A phenylalanine on a β-strand, with binder side chains gathered around its ring, marked the site addressed here. The target was the outer membrane chaperone Skp (OmpH) from Methylovorus, and the starting design was a helical minibinder of 81 residues. All structures and binding outcomes below were computed, and none was measured.

Target sequence: MKTLKHIALAATLALASMHASAEIKIGYVHLQTVMQSPQFLATGQKLQAEFKPRNAELQQAYKQLEDRETAFSKDSLTMTESVARTKRRDLNNQRVDLERRQRALQEEFEQRKKDELANLQDRINKAVTAVAQSEGYDIVFYNTSAYVGKRVDITDKIIKQLK

Starting design: SFREEVERRLEERRAAARGNLGAQFEFRNLERNARRVYRIAERAARDPSAISPERLELARRILLASLENGSGSRVSPEDSD

Predicted starting complex, target first:
Amino acid sequence: MKTLKHIALAATLALASMHASAEIKIGYVHLQTVMQSPQFLATGQKLQAEFKPRNAELQQAYKQLEDRETAFSKDSLTMTESVARTKRRDLNNQRVDLERRQRALQEEFEQRKKDELANLQDRINKAVTAVAQSEGYDIVFYNTSAYVGKRVDITDKIIKQLK
Amino acid sequence: SFREEVERRLEERRAAARGNLGAQFEFRNLERNARRVYRIAERAARDPSAISPERLELARRILLASLENGSGSRVSPEDSD
């Protein structure tokens, strides 16, 4: 009788001790919110500001070429055949060059966007690692539609860490 | 079969992520999380009182949900700058 009570008490204390074991600490990051952070938006705005004037210069050059092509269309009737042929070749060469420059600018812009995205992704990963280490998170999930309470959402902490 | 289902979905995401840096970033994080859930499940199997069954099941559900709707391009913003 008393021996069974001591065994039951010991088992109860052992179970309570086991329930005091560390719980899994789960975090969640909403990447769309991070990508709308001031730092990310500023990167995009800076990139646009860099490329906008370069694109405008190219559009101005296209306008100038179009004016020259129009003038040639009017003046060609009074040119010798050899002069007209040379002028037409020069205009065609200018158009090919502008088309090449436009393609190169677009390719550079796309590459710069990829480079900036890769840099941001690296910074997010470092920020998540730092927060997980300092606050003891065992798992941090990204972009899930599962139940995400405010207790597990660390998105704002990641945004602050990016600063 | 939990692991088998996770590994199947991971392979689908790996294949869909080719050529997309944002999707590859998401895939690497999903793969890391899967390994952590596996490790936690193994610890729970060795010592059933070490991990709350409810917390383990929550982690498993979140992992599977994260594998369903993570578009490969979700980390890459549109050209709306």

The binder's second and third helices met the target's strands around that residue, Phe141, and around Ile24 and Ile26. One end of the second helix also reached a target helix at Gln121 and Ile124.

The first variant was L21F+R55Y. Binder Leu21 had grazed target Lys114 and Gln121, while Arg55 had formed a salt bridge with Glu23 and leaned on Ile24, hydrogen-bonding to its backbone. Predicted binding was weaker. No reliable complex emerged, and the pairing left it unclear which new ring was responsible.

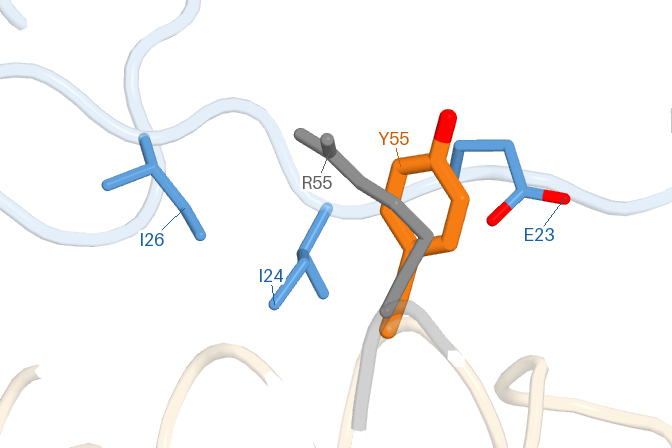
R55Y near target Glu23, Ile24 and Ile26, with the old side chain in gray, the new one in orange and target residues in blue. Throughout, dashed lines are the polar contacts of just the one model drawn; some don't hold up in repeat predictions, and the text doesn't count them.

I62A shortened a side chain in the third helix that rested on target Phe141. The swap was predicted to be neutral and was not kept. The binder shifted and alanine still reached the ring, suggesting that a small nonpolar group sufficed here.

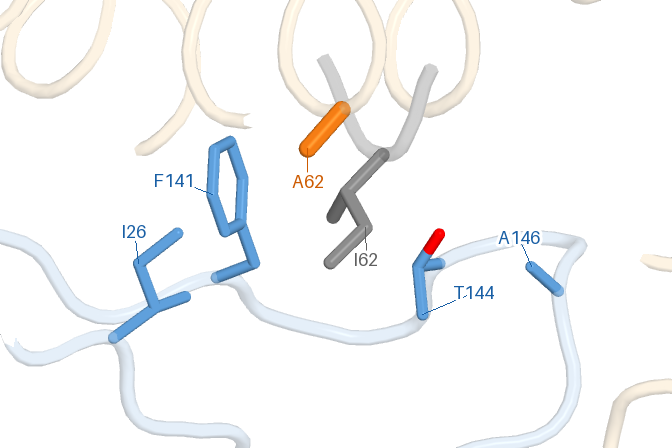
I62A beside target Ile26, Phe141, Thr144 and Ala146.

In the second helix, N33M replaced an asparagine that lay against target Phe141 and hydrogen-bonded to the backbone of Val140. Predicted binding weakened, and the binder could not be placed with confidence. Methionine lacks an amide, so it probably left the strand's backbone without a partner.

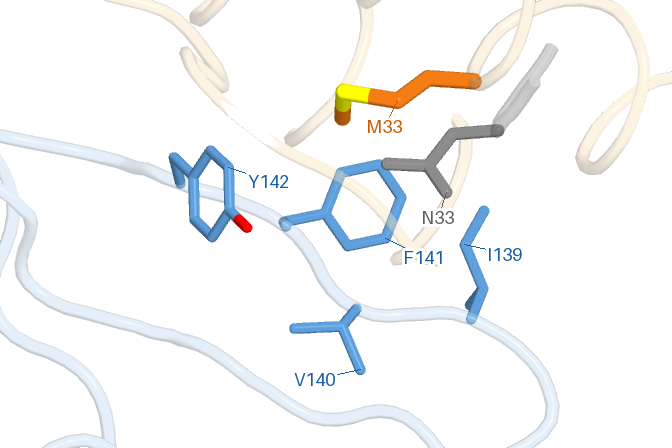
N33M beside target Ile139, Val140, Phe141 and Tyr142.

R36Y+S66K altered both helices, where Arg36 had contacted target Ile139 and Ser66 had contacted Thr144. The pair was predicted to be deleterious. With no dependable pose, crowding by either the rigid tyrosine or the long lysine remained only a possibility.

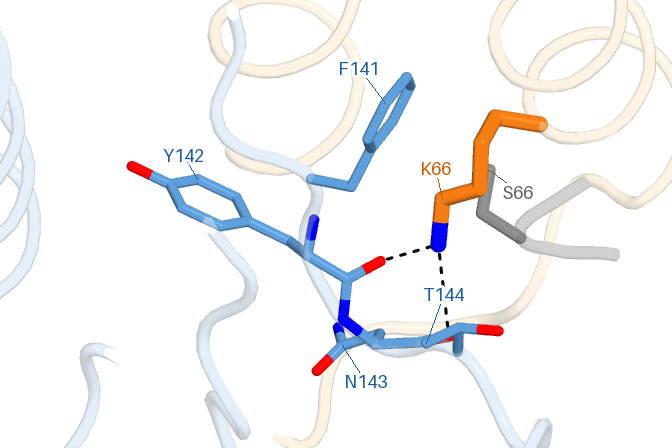
S66K beside target Phe141, Tyr142, Asn143 and Thr144.

L21M changed the leucine that brushed target Lys114 and Gln121. Predicted binding was essentially unchanged. Methionine settled against Lys114 and Leu117, but the binder moved and its Arg55 lost the salt bridge to Glu23. Gain and loss may have cancelled, and the swap was dropped.

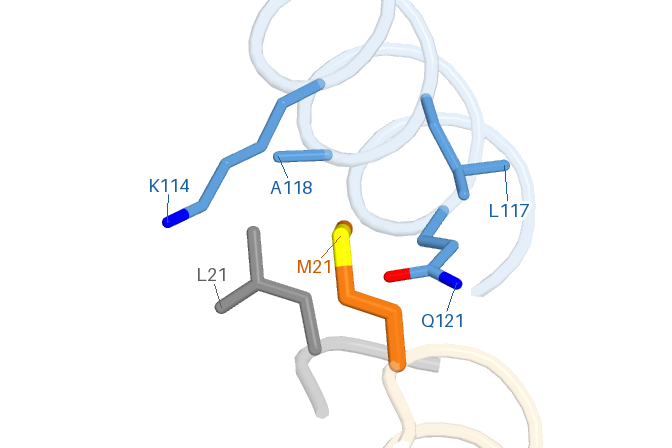
L21M near target Lys114, Leu117, Ala118 and Gln121.

The variant L21N+G22Y paired another change at that leucine with one at Gly22, which only skimmed target Gln121. The combination was predicted to be neutral. Asparagine made glancing contacts, while tyrosine reached target Met35 and Leu117. Those added contacts brought no evident net benefit, and the starting design remained the best design so far.

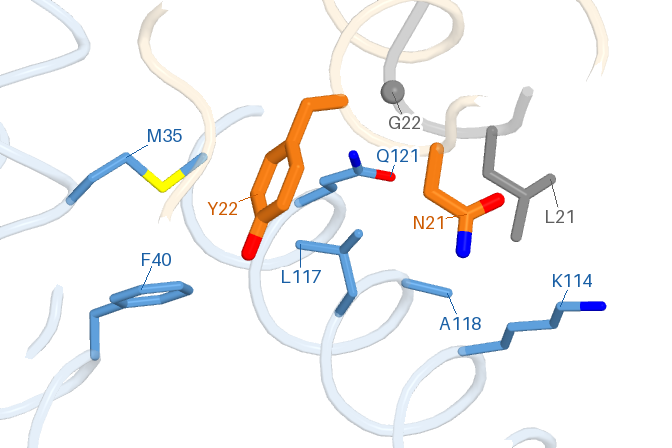
L21N+G22Y near target Met35, Phe40, Lys114, Leu117, Ala118 and Gln121.

R55Y was then made alone, replacing the arginine that engaged target Glu23 and Ile24. Predicted binding was weaker, with no settled pose, so this swap could by itself have accounted for the first variant's result. A stiff ring was probably ill suited to reaching the Ile24 backbone as the flexible arginine had.

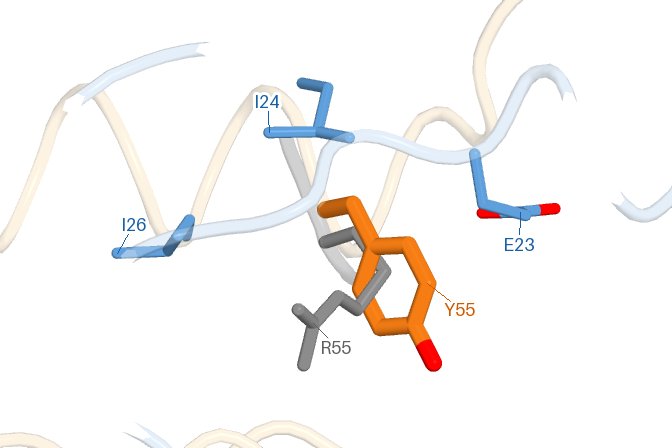
R55Y beside target Glu23, Ile24 and Ile26.

In F25H+N69F, the old Phe25 had nestled against target Gln121, Ile124 and Tyr142, and Asn69, in a binder loop, had just reached Ser145. These swaps were predicted to be deleterious and gave no trustworthy complex. The smaller, more polar histidine may have covered its largely nonpolar patch poorly, although its effect was not isolated.

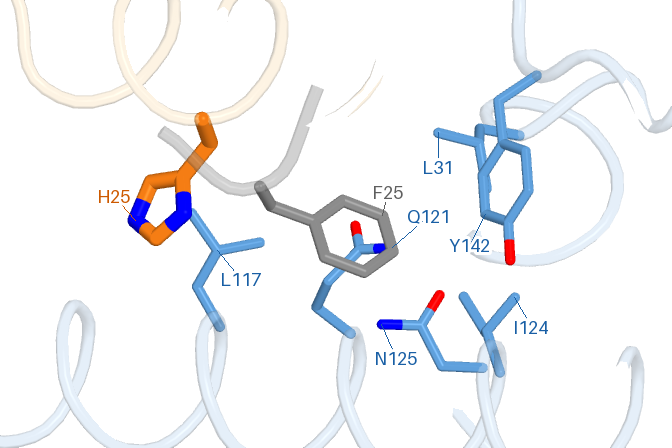
F25H among target Leu31, Leu117, Gln121, Ile124, Asn125 and Tyr142.

L63V trimmed a leucine in the third helix that pressed on target Phe141. Predicted binding fell, and the binder's position became uncertain. Valine is shorter and branches close to the backbone, so it may have missed the ring or suited the helix less well.

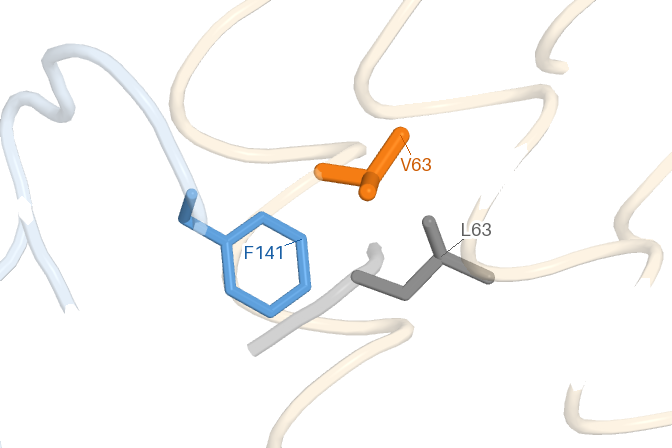
L63V beside target Phe141.

F25W returned to the phenylalanine lying against target Gln121, Ile124 and Tyr142. Predicted binding was far stronger, and this variant became the best design so far. In a shifted pose, tryptophan kept those neighbors, extended to Leu31 and Asn125, and hydrogen-bonded to Asn125. The indole apparently suited the pocket in two ways, with a broad face for its nonpolar walls and an NH for its polar rim.

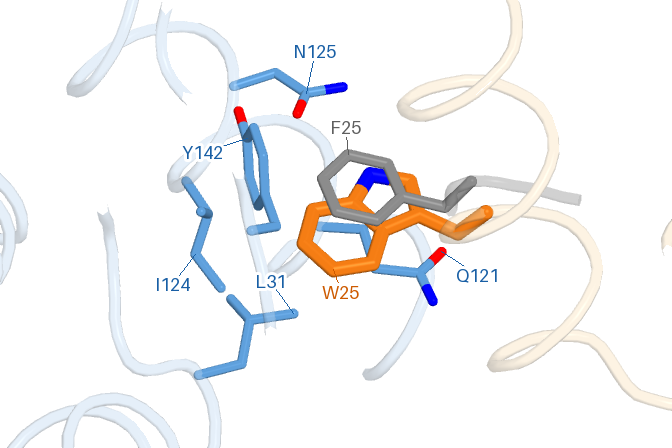
F25W among target Leu31, Gln121, Ile124, Asn125 and Tyr142.

On that background came S49F+A65F. Neither Ser49, in a loop, nor Ala65, in the third helix, touched the target consistently in the new pose. Predicted binding was much weaker, and no credible complex formed. Lost contacts could not explain this; the bulky rings may have disturbed the binder's fold or obstructed its approach.

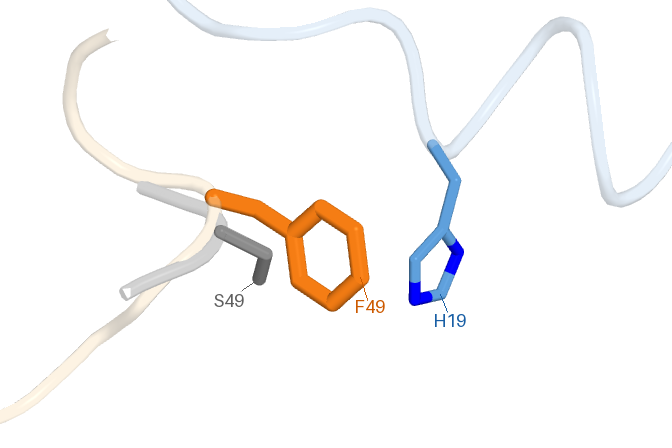
S49F near target His19, with the variant laid onto the earlier design's pose.

W25M exchanged the tryptophan that spanned target Leu31, Ile124 and Tyr142 and bonded to Asn125. The swap was predicted to be strongly deleterious, leaving no well-defined pose. Methionine offers neither a flat ring nor a side-chain donor, which suggested that hydrophobicity alone was insufficient here.

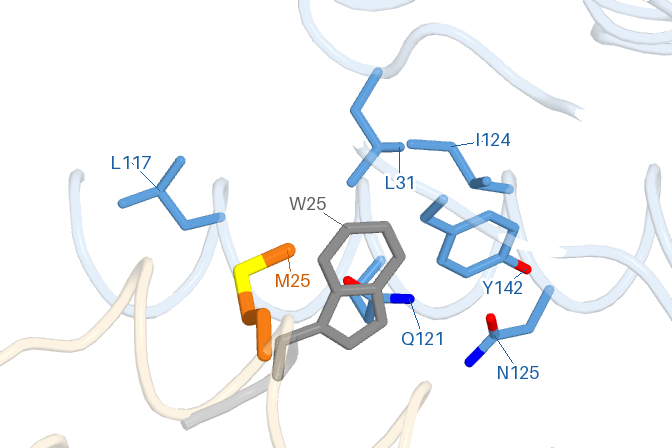
W25M among target Leu31, Leu117, Gln121, Ile124, Asn125 and Tyr142.

Next was S66N+D81W. Ser66 now only skirted the target from Phe141 to Thr144, and Asp81, at the end of the binder's tail, had no lasting partner. Predicted binding was stronger, and both swaps were carried forward. The pose shifted, with Trp81 lodged between target helices, among Phe40, Thr43, Gly44 and Leu47 on one side and Lys113, Glu116, Leu117 and Leu120 on the other. It also hydrogen-bonded to the Phe40 backbone and, through its own backbone, to Gln48. Binder Pro77 and Glu78 came to rest on target Phe40 and Leu117, respectively, while Asn66 remained in light contact. Anchoring the tail in a hydrophobic groove was the likelier source of the gain, though neither swap was tried alone.

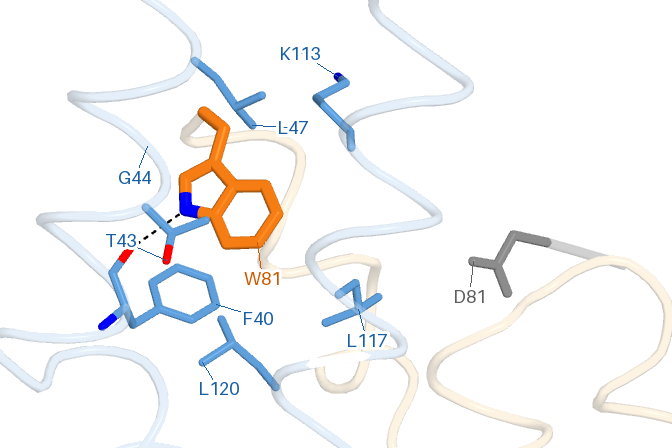
D81W among target Phe40, Thr43, Gly44, Leu47, Lys113, Leu117 and Leu120, with the old binder laid onto the new pose.

R55E+W81E placed acids at two positions. Arg55 had been touching target Glu23 and Ile24 and bonding to the Ile24 backbone, while Trp81 occupied the helical groove. Predicted binding dropped sharply, and no convincing pose remained. Either swap could have been responsible: Glu55 could not donate the hydrogen bond and might repel Glu23, and Glu81 put a charge in place of a buried ring.

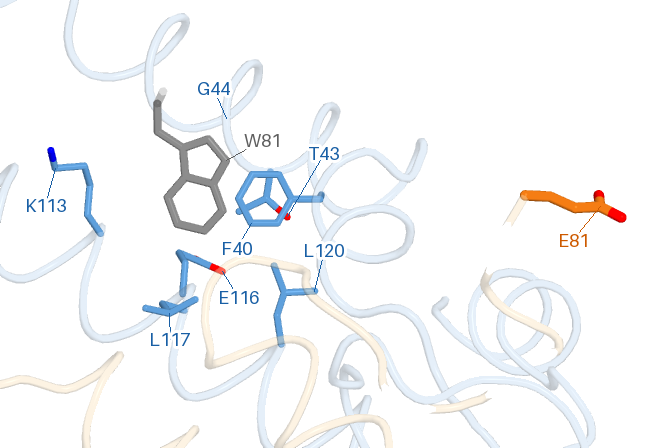
W81E among target Phe40, Thr43, Gly44, Lys113, Glu116, Leu117 and Leu120, with the variant laid onto the earlier design's pose.

G22T+R55Q changed the glycine at the fringe of target Gln121 and the arginine beside Glu23 and Ile24. The pair was predicted to be beneficial and was kept. Thr22 hydrogen-bonded to Gln121, Gln55 preserved both the contact with Ile24 and the bond to its backbone, and binder Asn29 gained a hydrogen bond to target Asn125. The credit could not be divided, but position 55 seemed to need a flexible donor more than a positive charge.

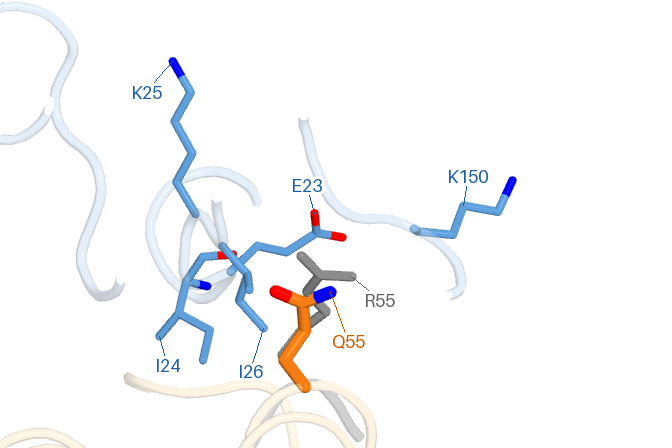
R55Q beside target Glu23, Ile24, Lys25, Ile26 and Lys150.

This last variant was the best overall, carrying G22T+F25W+R55Q+S66N+D81W, and its predicted binding was far stronger than that of the starting design. Its confidently modelled interface also included a hydrogen bond from binder Asn66 to the target's Tyr142 backbone and a salt bridge between binder Arg43 and target Asp138.

Final design: SFREEVERRLEERRAAARGNLTAQWEFRNLERNARRVYRIAERAARDPSAISPEQLELARRILLANLENGSGSRVSPEDSW

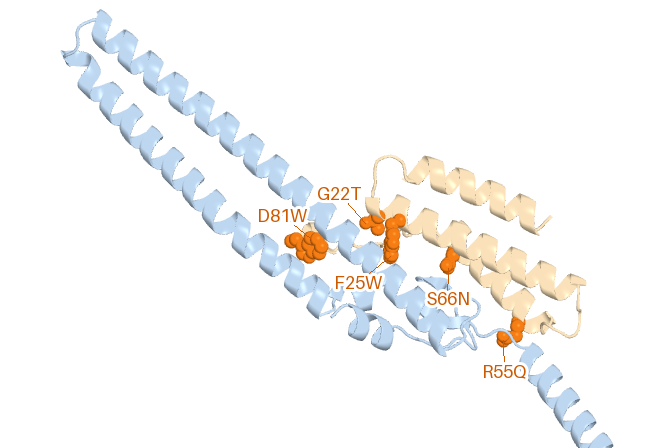
The whole final complex, with the target in pale blue, the binder in pale orange and side chains that differ from the start as orange spheres.

For this target, the predictions favored two aromatic anchors in the binder. Tryptophan at position 25, in the pocket by target Leu31, Ile124 and Asn125, had the clearest support; tryptophan at 81, between target Phe40 and Leu117, was supported only by paired swaps. Along the strands, the predictions favored side chains able to hydrogen-bond to the target's backbone, namely Asn33 for Val140 and glutamine or arginine at 55 for Ile24. Binder Leu63 was best left against target Phe141, a small polar residue at 22 suited Gln121, and positions 21 and 62 tolerated some change. The swaps to avoid were methionine at 25 or 33, tyrosine at 55 and valine at 63. With less certainty, the predictions also argued against histidine at 25, acids at 55 and 81, and added bulk at the pairs 36 and 66 or 49 and 65.